Designing a minibinder against Immunity protein 74

The target is Immunity protein 74 from Pelosinus: MEVIATTSNLRVEIAGRAANIQGEMLIDGFLAYTDTMKYWEPPYESIQIEERIKAELIRCLIKETKNSNFKIRFN

The starting binder is: SESIFIIVFESGVVNVRVRQRGPDGESSAPVEGKQLTSDVEGFVEEVLEELRPFLSERSAERVRRLLREAIAMWQARYAAAAQ

Predicted complex (target, then binder):
């Protein structure tokens, strides 16, 4: 799993697909907006992110960062 | 397993962290507080040189690709804002 965080976006790459998740960069991490997780990035932009995959992505991002100085949280 | 986290702050400061988890436990190789310059390729290679003792050649190639993508995203944001 590869993650790029910028001021207002997380780009998460997994299994050859990428998702862009909007949010806010904070002093100690990032607050991501769950309802912006709808479609994969091109070339898979016609494919909706399945709810099960979305939930697993959220769980993994929280778990991978919970013990770091850059915590990812979801709203 | 291996996770790569790249953070590009609005100021152009870049943090890179590679987390590796294996049978012997977890290790992490951070490069933090590094300011982007106009020489993007030079910047990328400088970050990779700091990480190289901790990375395989394949992991270094992944970091290079992701770091270029992260910088491109940051540049596109500011170029769009300048219009």
């Amino acid at each position: 799993m590869e993650v790029i965080a910028t001021t207002s976006n997380l780009r998460v790459e997994i299994a050859g697909r990428a998702a862009n998740i909007q949010g806010e960069m904070l002093i100690d991490g990032f607050l991501a907006y769950t309802d912006t997780m709808k479609y994969w990035e091109p070339p898979y932009e016609s494919i909706q992110i399945e709810e099960r995959i979305k939930a697993e992505l959220i769980r993994c991002l929280i778990k991978e960062t919970k013990n770091s100085n850059f915590k990812i949280r979801f709203n | 397993s291996e996770s790569i986290f790249i953070i590009v702050f609005e100021s152009g400061v870049v943090n890179v962290r590679v987390r590796q988890r294996g049978p012997d436990g977890e290790s992490s190789a951070p490069v933090e507080g590094k300011q982007l310059t106009s020489d993007v390729e030079g910047f990328v290679e400088e970050v990779l040189e700091e990480l190289r003792p901790f990375l395989s050649e394949r992991s270094a190639e992944r970091v290079r690709r992701l770091l270029r993508e992260a910088i491109a995203m940051w540049q596109a944001r500011y170029a769009a804002a300048a219009q």

All structures and outcomes here are computed predictions, untested by experiment.

The E2Y mutant is predicted to bind about as well as the starting design, our incumbent. In the binder's first strand, Glu2 grazes target Met1, and tyrosine merely brushes target Met1 and Glu2. A tie leaves the incumbent in place, so E2Y is not kept.

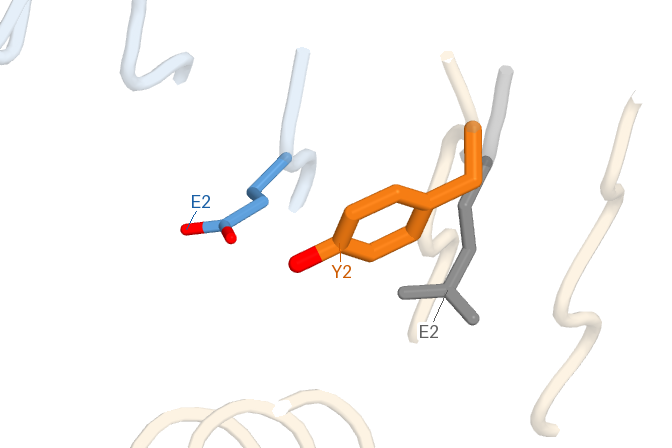
E2Y beside target Glu2, with the old side chain gray, the new one orange and target residues blue. In every panel, a dashed line is a polar contact in that particular model; the text goes by what most predictions agree on, which may be fewer bonds.

With S27V, predicted binding holds steady. Neither serine nor valine at this third-strand position makes lasting contact with the target, which probably explains the indifference.

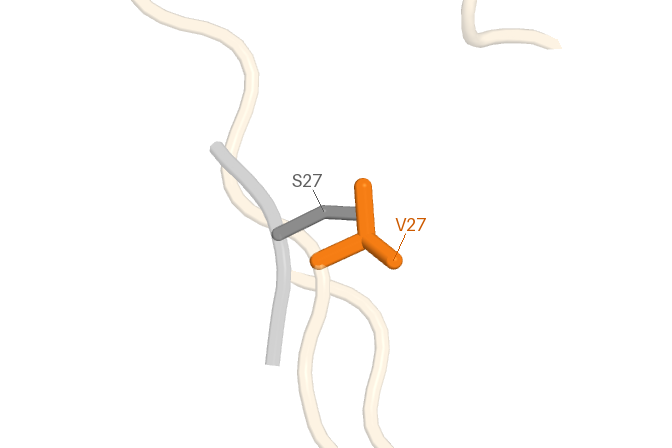
S27V, with no target residue near enough to draw.

The I6Y, L66K, M73Q mutant looks like a large step backward, with no reliable placement on the target. In the incumbent, Ile6 of the first strand forms backbone hydrogen bonds with target Val3 and Ala5. In its second helix, Leu66 rests against target Glu2, and Met73 against target Ile4, Thr6 and Arg11. Added bulk or polarity could disturb these contacts, but we cannot single out one replacement.

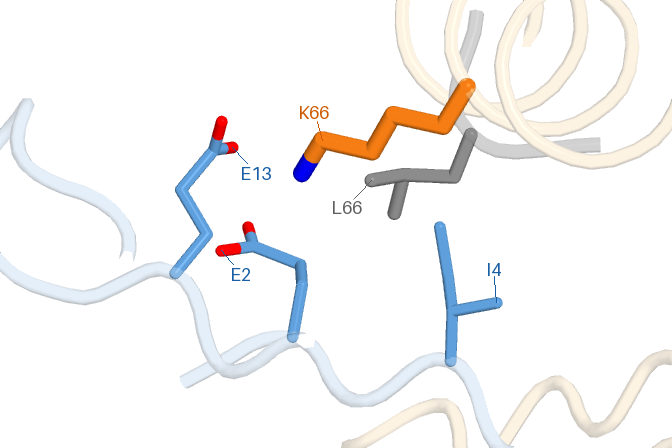
L66K overlaid on the incumbent's pose, with target Glu2, Ile4 and Glu13.

Next to the incumbent, the Q20R, E32D, G42E mutant is predicted to bind about equally well. These positions lie in the binder's second strand, third strand and first helix. None engages the target steadily before or after, so the altered charges seem to matter little.

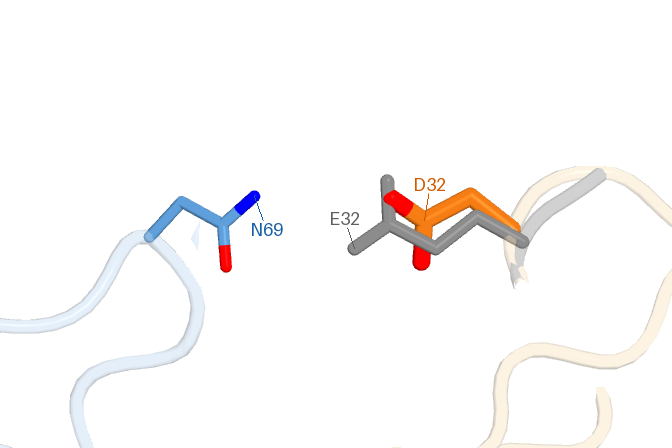
E32D with target Asn69.

Carrying E2W, the binder is expected to attach less firmly. Its Glu2 only skims target Met1, yet with tryptophan the bound arrangement becomes uncertain. Since the aromatic tyrosine is tolerated here, the contacts do not explain the loss.

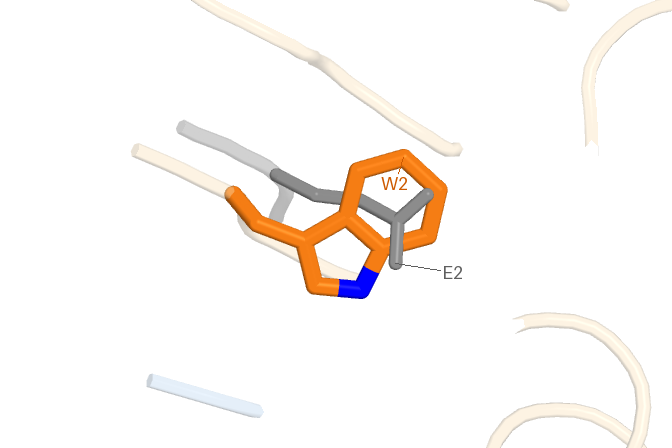
E2W, with no target residue within drawing distance.

The R77L mutant is a far worse predicted binder than the incumbent and finds no dependable binding position. Arg77, in the binder's second helix, hydrogen-bonds to Ser8 in a target loop. Leucine cannot do so, and its branched hydrocarbon may sit poorly beside this polar loop.

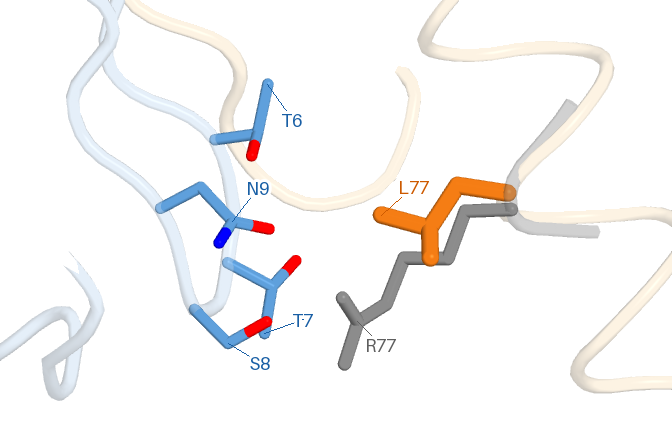
R77L overlaid on the incumbent's pose, with target Thr6, Thr7, Ser8 and Asn9.

The L66T mutant should, by prediction, bind far more tightly, and it becomes the incumbent. Leucine lies against target Glu2, whereas threonine meets both Glu2 and Ile4. Nearby, binder Arg65 gains a salt bridge to target Glu2, and binder Glu69 now presses on target Ile4 and Arg11. The smaller side chain plausibly lets the helix settle closer to the target's sheet.

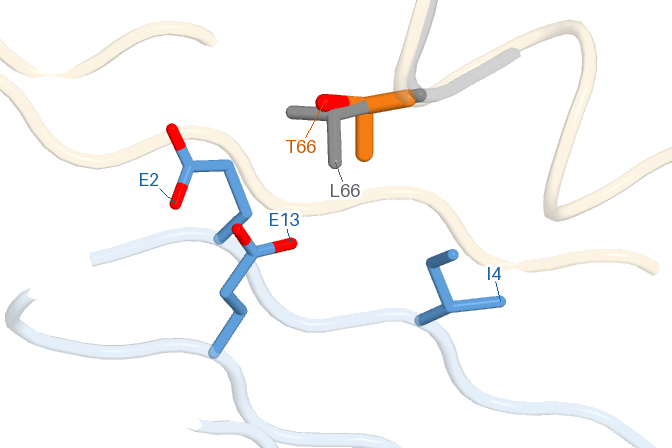
L66T with target Glu2, Ile4 and Glu13.

With E2D, I7L and F9I together, predicted binding drops sharply and no trustworthy complex emerges. Along the incumbent's first strand, Glu2 hardly reaches target Met1, but Ile7 contacts target Ala5, Met25 and Phe70, and Phe9 leans on that same methionine. Reshaping these hydrophobic side chains may spoil their fit, though the replacements' effects cannot be separated.

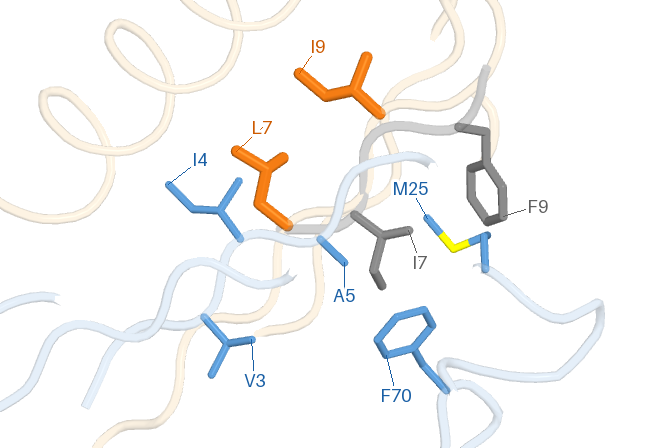
I7L and F9I with target Val3, Ile4, Ala5, Met25 and Phe70.

The F9K mutant looks like a wash. Lysine only grazes target Met25, where phenylalanine packs, and binder Arg77 loses its hydrogen bond to target Ser8. Neither contact appears essential in this setting.

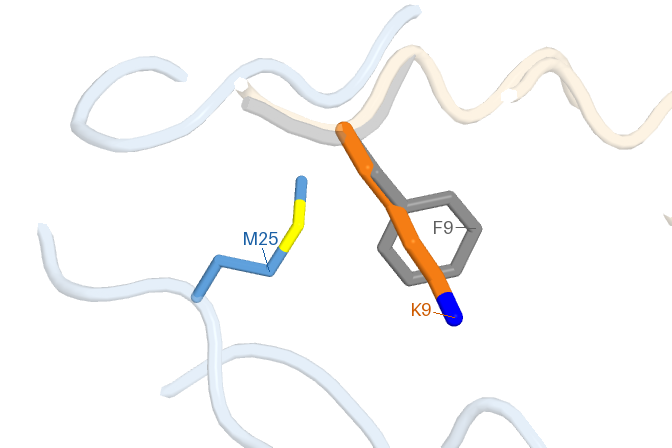
F9K with target Met25.

Next to the incumbent, the R17L, E69Q, R77P mutant is predicted to bind better, and all three replacements carry forward. In the second strand, Leu17 gives up arginine's faint contact with target Thr65. Gln69 hydrogen-bonds to target Arg11, where glutamate packs against Ile4 and Arg11. Pro77 loses the bond to target Ser8, and binder Tyr78 loses its bond to target Thr7. Removing a negative charge near target Glu13 may help, but no replacement is isolated, and the gain is no evidence that proline, usually a helix breaker, is itself useful.

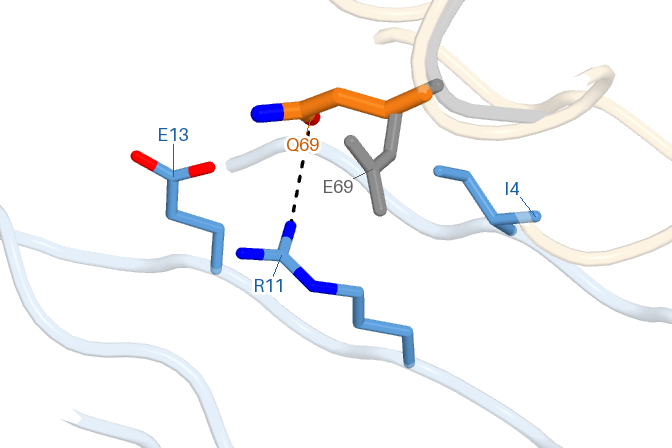
E69Q with target Ile4, Arg11 and Glu13.

Carrying F9K, this new incumbent is expected to attach with about equal firmness. Packing on target Met25 again dwindles to a light touch, suggesting that the aromatic ring contributes little. The binder keeps Phe9.

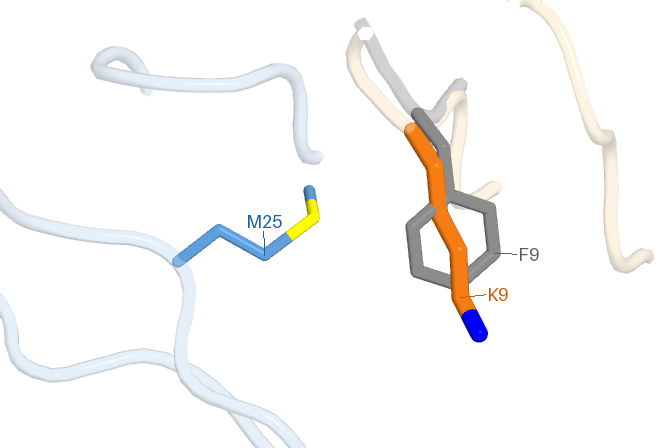
F9K beside target Met25.

The S3A, V8T, E10K mutant is a far worse predicted binder, with no settled position on the target. The incumbent's Ser3 and loop residue Glu10 just reach target Met1 and Thr7, respectively, while its Val8 pairs backbone to backbone with target Ala5. Threonine would put a hydroxyl into this paired stretch, but the charge reversal or the loss of serine could also be responsible.

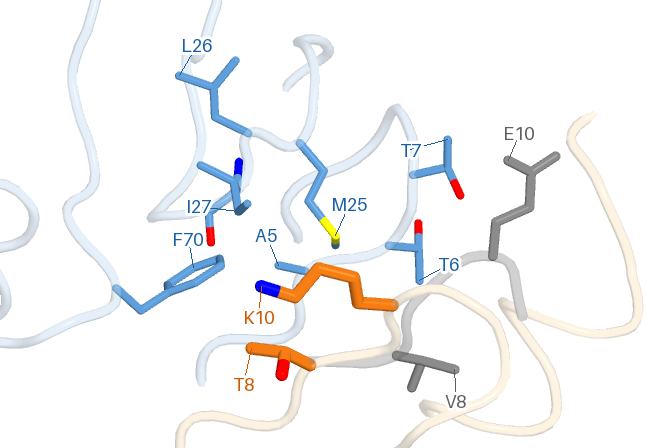
V8T and E10K overlaid on the incumbent's pose, with target residues including Ala5, Thr6, Thr7 and Met25.

The I6M mutant should bind far less tightly, according to the model, which cannot place it with confidence. Binder Ile6 bonds through its backbone to target Val3 and Ala5. Methionine has the same backbone groups and is also hydrophobic, so shape probably matters: isoleucine branches at its beta carbon, which favors an extended strand.

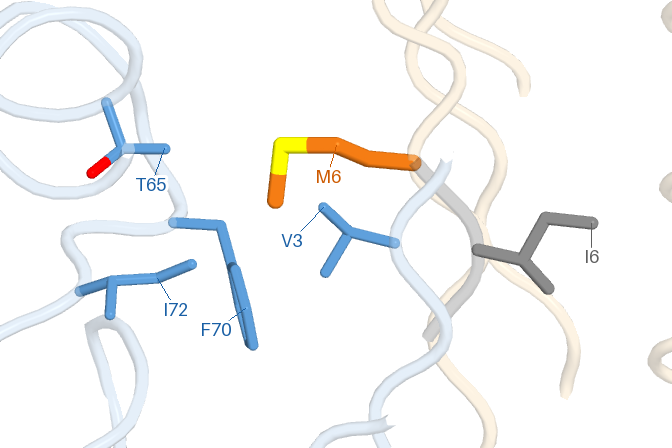
I6M with target Val3, Thr65, Phe70 and Ile72.

With I7F, V8I and G33E, modelled binding stays level. Phe7 keeps isoleucine's contacts with target Met25 and Phe70 and adds Ala5 and Ile72. Binder Ile8 preserves the backbone bond to target Ala5, and position 33 remains out of steady contact. Binder Ser3, Phe5 and Phe9 gain packing on target Met1, Ile72 and Phe70, respectively, while binder Gln69 loses its bond to target Arg11. More contact need not mean a better design, and the incumbent stays.

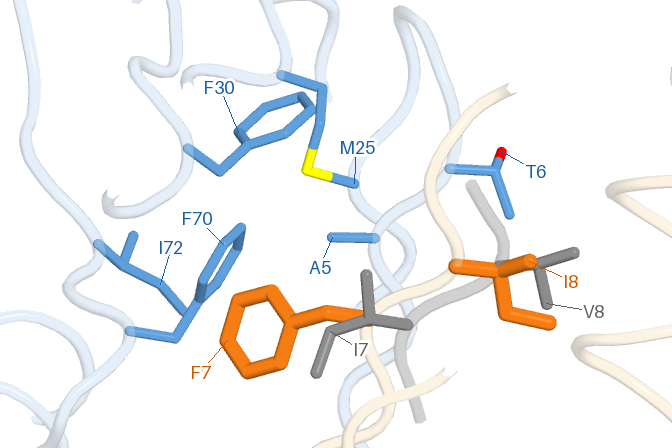
I7F and V8I with target Ala5, Thr6, Met25, Phe30, Phe70 and Ile72.

The P77E mutant looks like an improvement and becomes the incumbent. Proline has no lasting target contact. Glutamate hydrogen-bonds to target Thr6, Ser8 and Asn9 and to the backbone of Thr7 and Ser8, against which it also packs. A carboxylate seems well suited to this loop's hydroxyl and amide donors, and removing proline may also steady the helix.

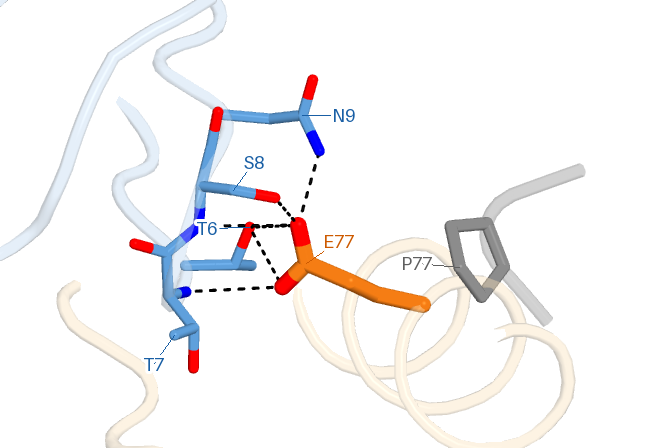
P77E with target Thr6, Thr7, Ser8 and Asn9.

Next to the incumbent, the R62A mutant is predicted to bind about equally well. Arg62, in the binder's second helix, forms a salt bridge with target Glu2, while alanine has no steady partner. The bridge appears dispensable, though Arg62 is retained.

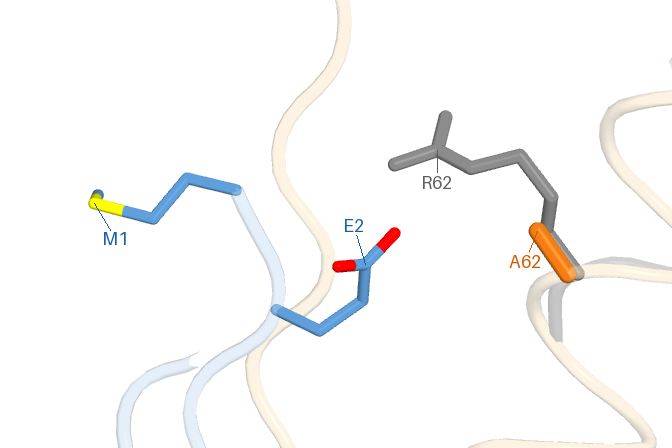
R62A with target Met1 and Glu2.

Carrying E77K, the binder is expected to attach far less firmly. Of glutamate's network, lysine keeps only hydrogen bonding to target Ser8, and a regained bond from binder Tyr78 to target Thr7 does not compensate. Lysine's side chain donates hydrogen bonds, whereas this loop apparently prefers an acceptor.

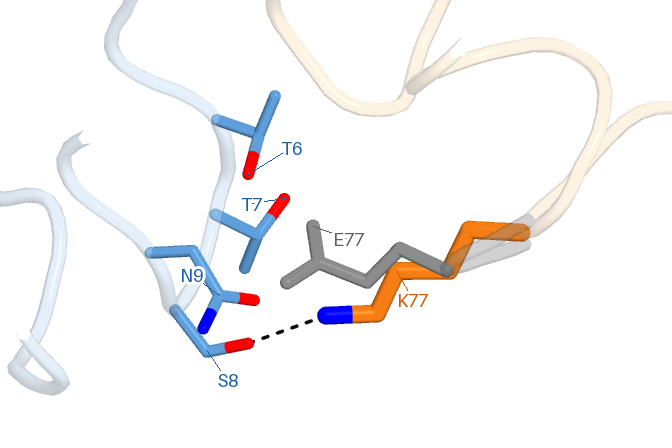
E77K with target Thr6, Thr7, Ser8 and Asn9.

The I6K mutant is a far worse predicted binder than the incumbent and yields no convincing complex. A flexible, charged side chain replaces isoleucine where the binder's backbone pairs with target Val3 and Ala5. As with methionine, losing the compact, branched shape may unsettle that pairing.

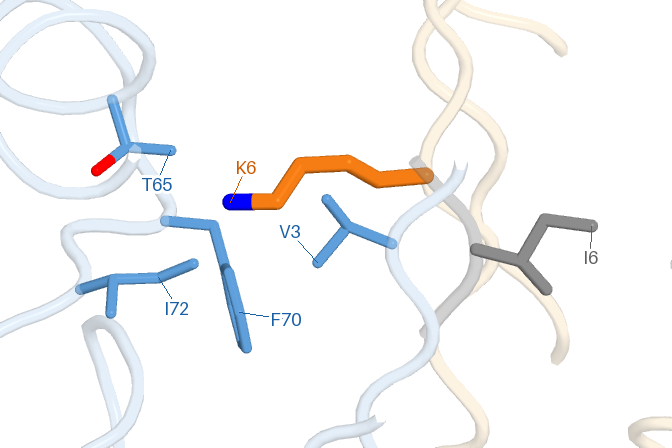
I6K overlaid on the incumbent's pose, with target Val3, Thr65, Phe70 and Ile72.

The best design overall carries R17L, L66T, E69Q and R77E relative to the start. It is predicted to bind far better, and its interface is modelled with confidence. Its sequence is: SESIFIIVFESGVVNVLVRQRGPDGESSAPVEGKQLTSDVEGFVEEVLEELRPFLSERSAERVRRTLRQAIAMWQAEYAAAAQ

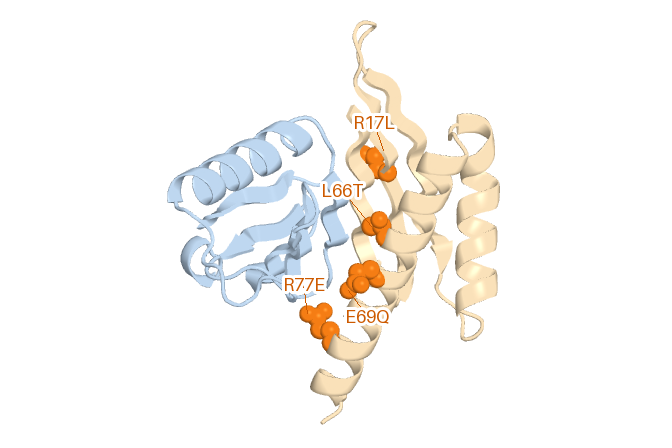
The whole final complex, with the target pale blue, the binder pale orange and side chains that differ from the start as orange spheres.

The predictions favor a binder whose first strand pairs, through the backbones of Ile4, Ile6 and Val8, with target Met1, Val3 and Ala5. Hydrophobic side chains flank this pairing: binder Phe5 against target Val3, Glu64 and Thr65, and Ile7 against target Met25 and Phe70. Binder Arg19 and Arg21 offer positive charges to target Glu64.

Along the second helix, they favor a small threonine at 66, which joins Gln69, Ala70 and Met73 around target Ile4, and glutamate at 77 to accept hydrogen bonds from the target's Thr6 to Asn9 stretch. Binder positions 9, 20, 27, 32, 33, 42 and 62 tolerate at least one alternative. The predictions argue against methionine or lysine at 6, leucine or lysine at 77, and tryptophan at 2.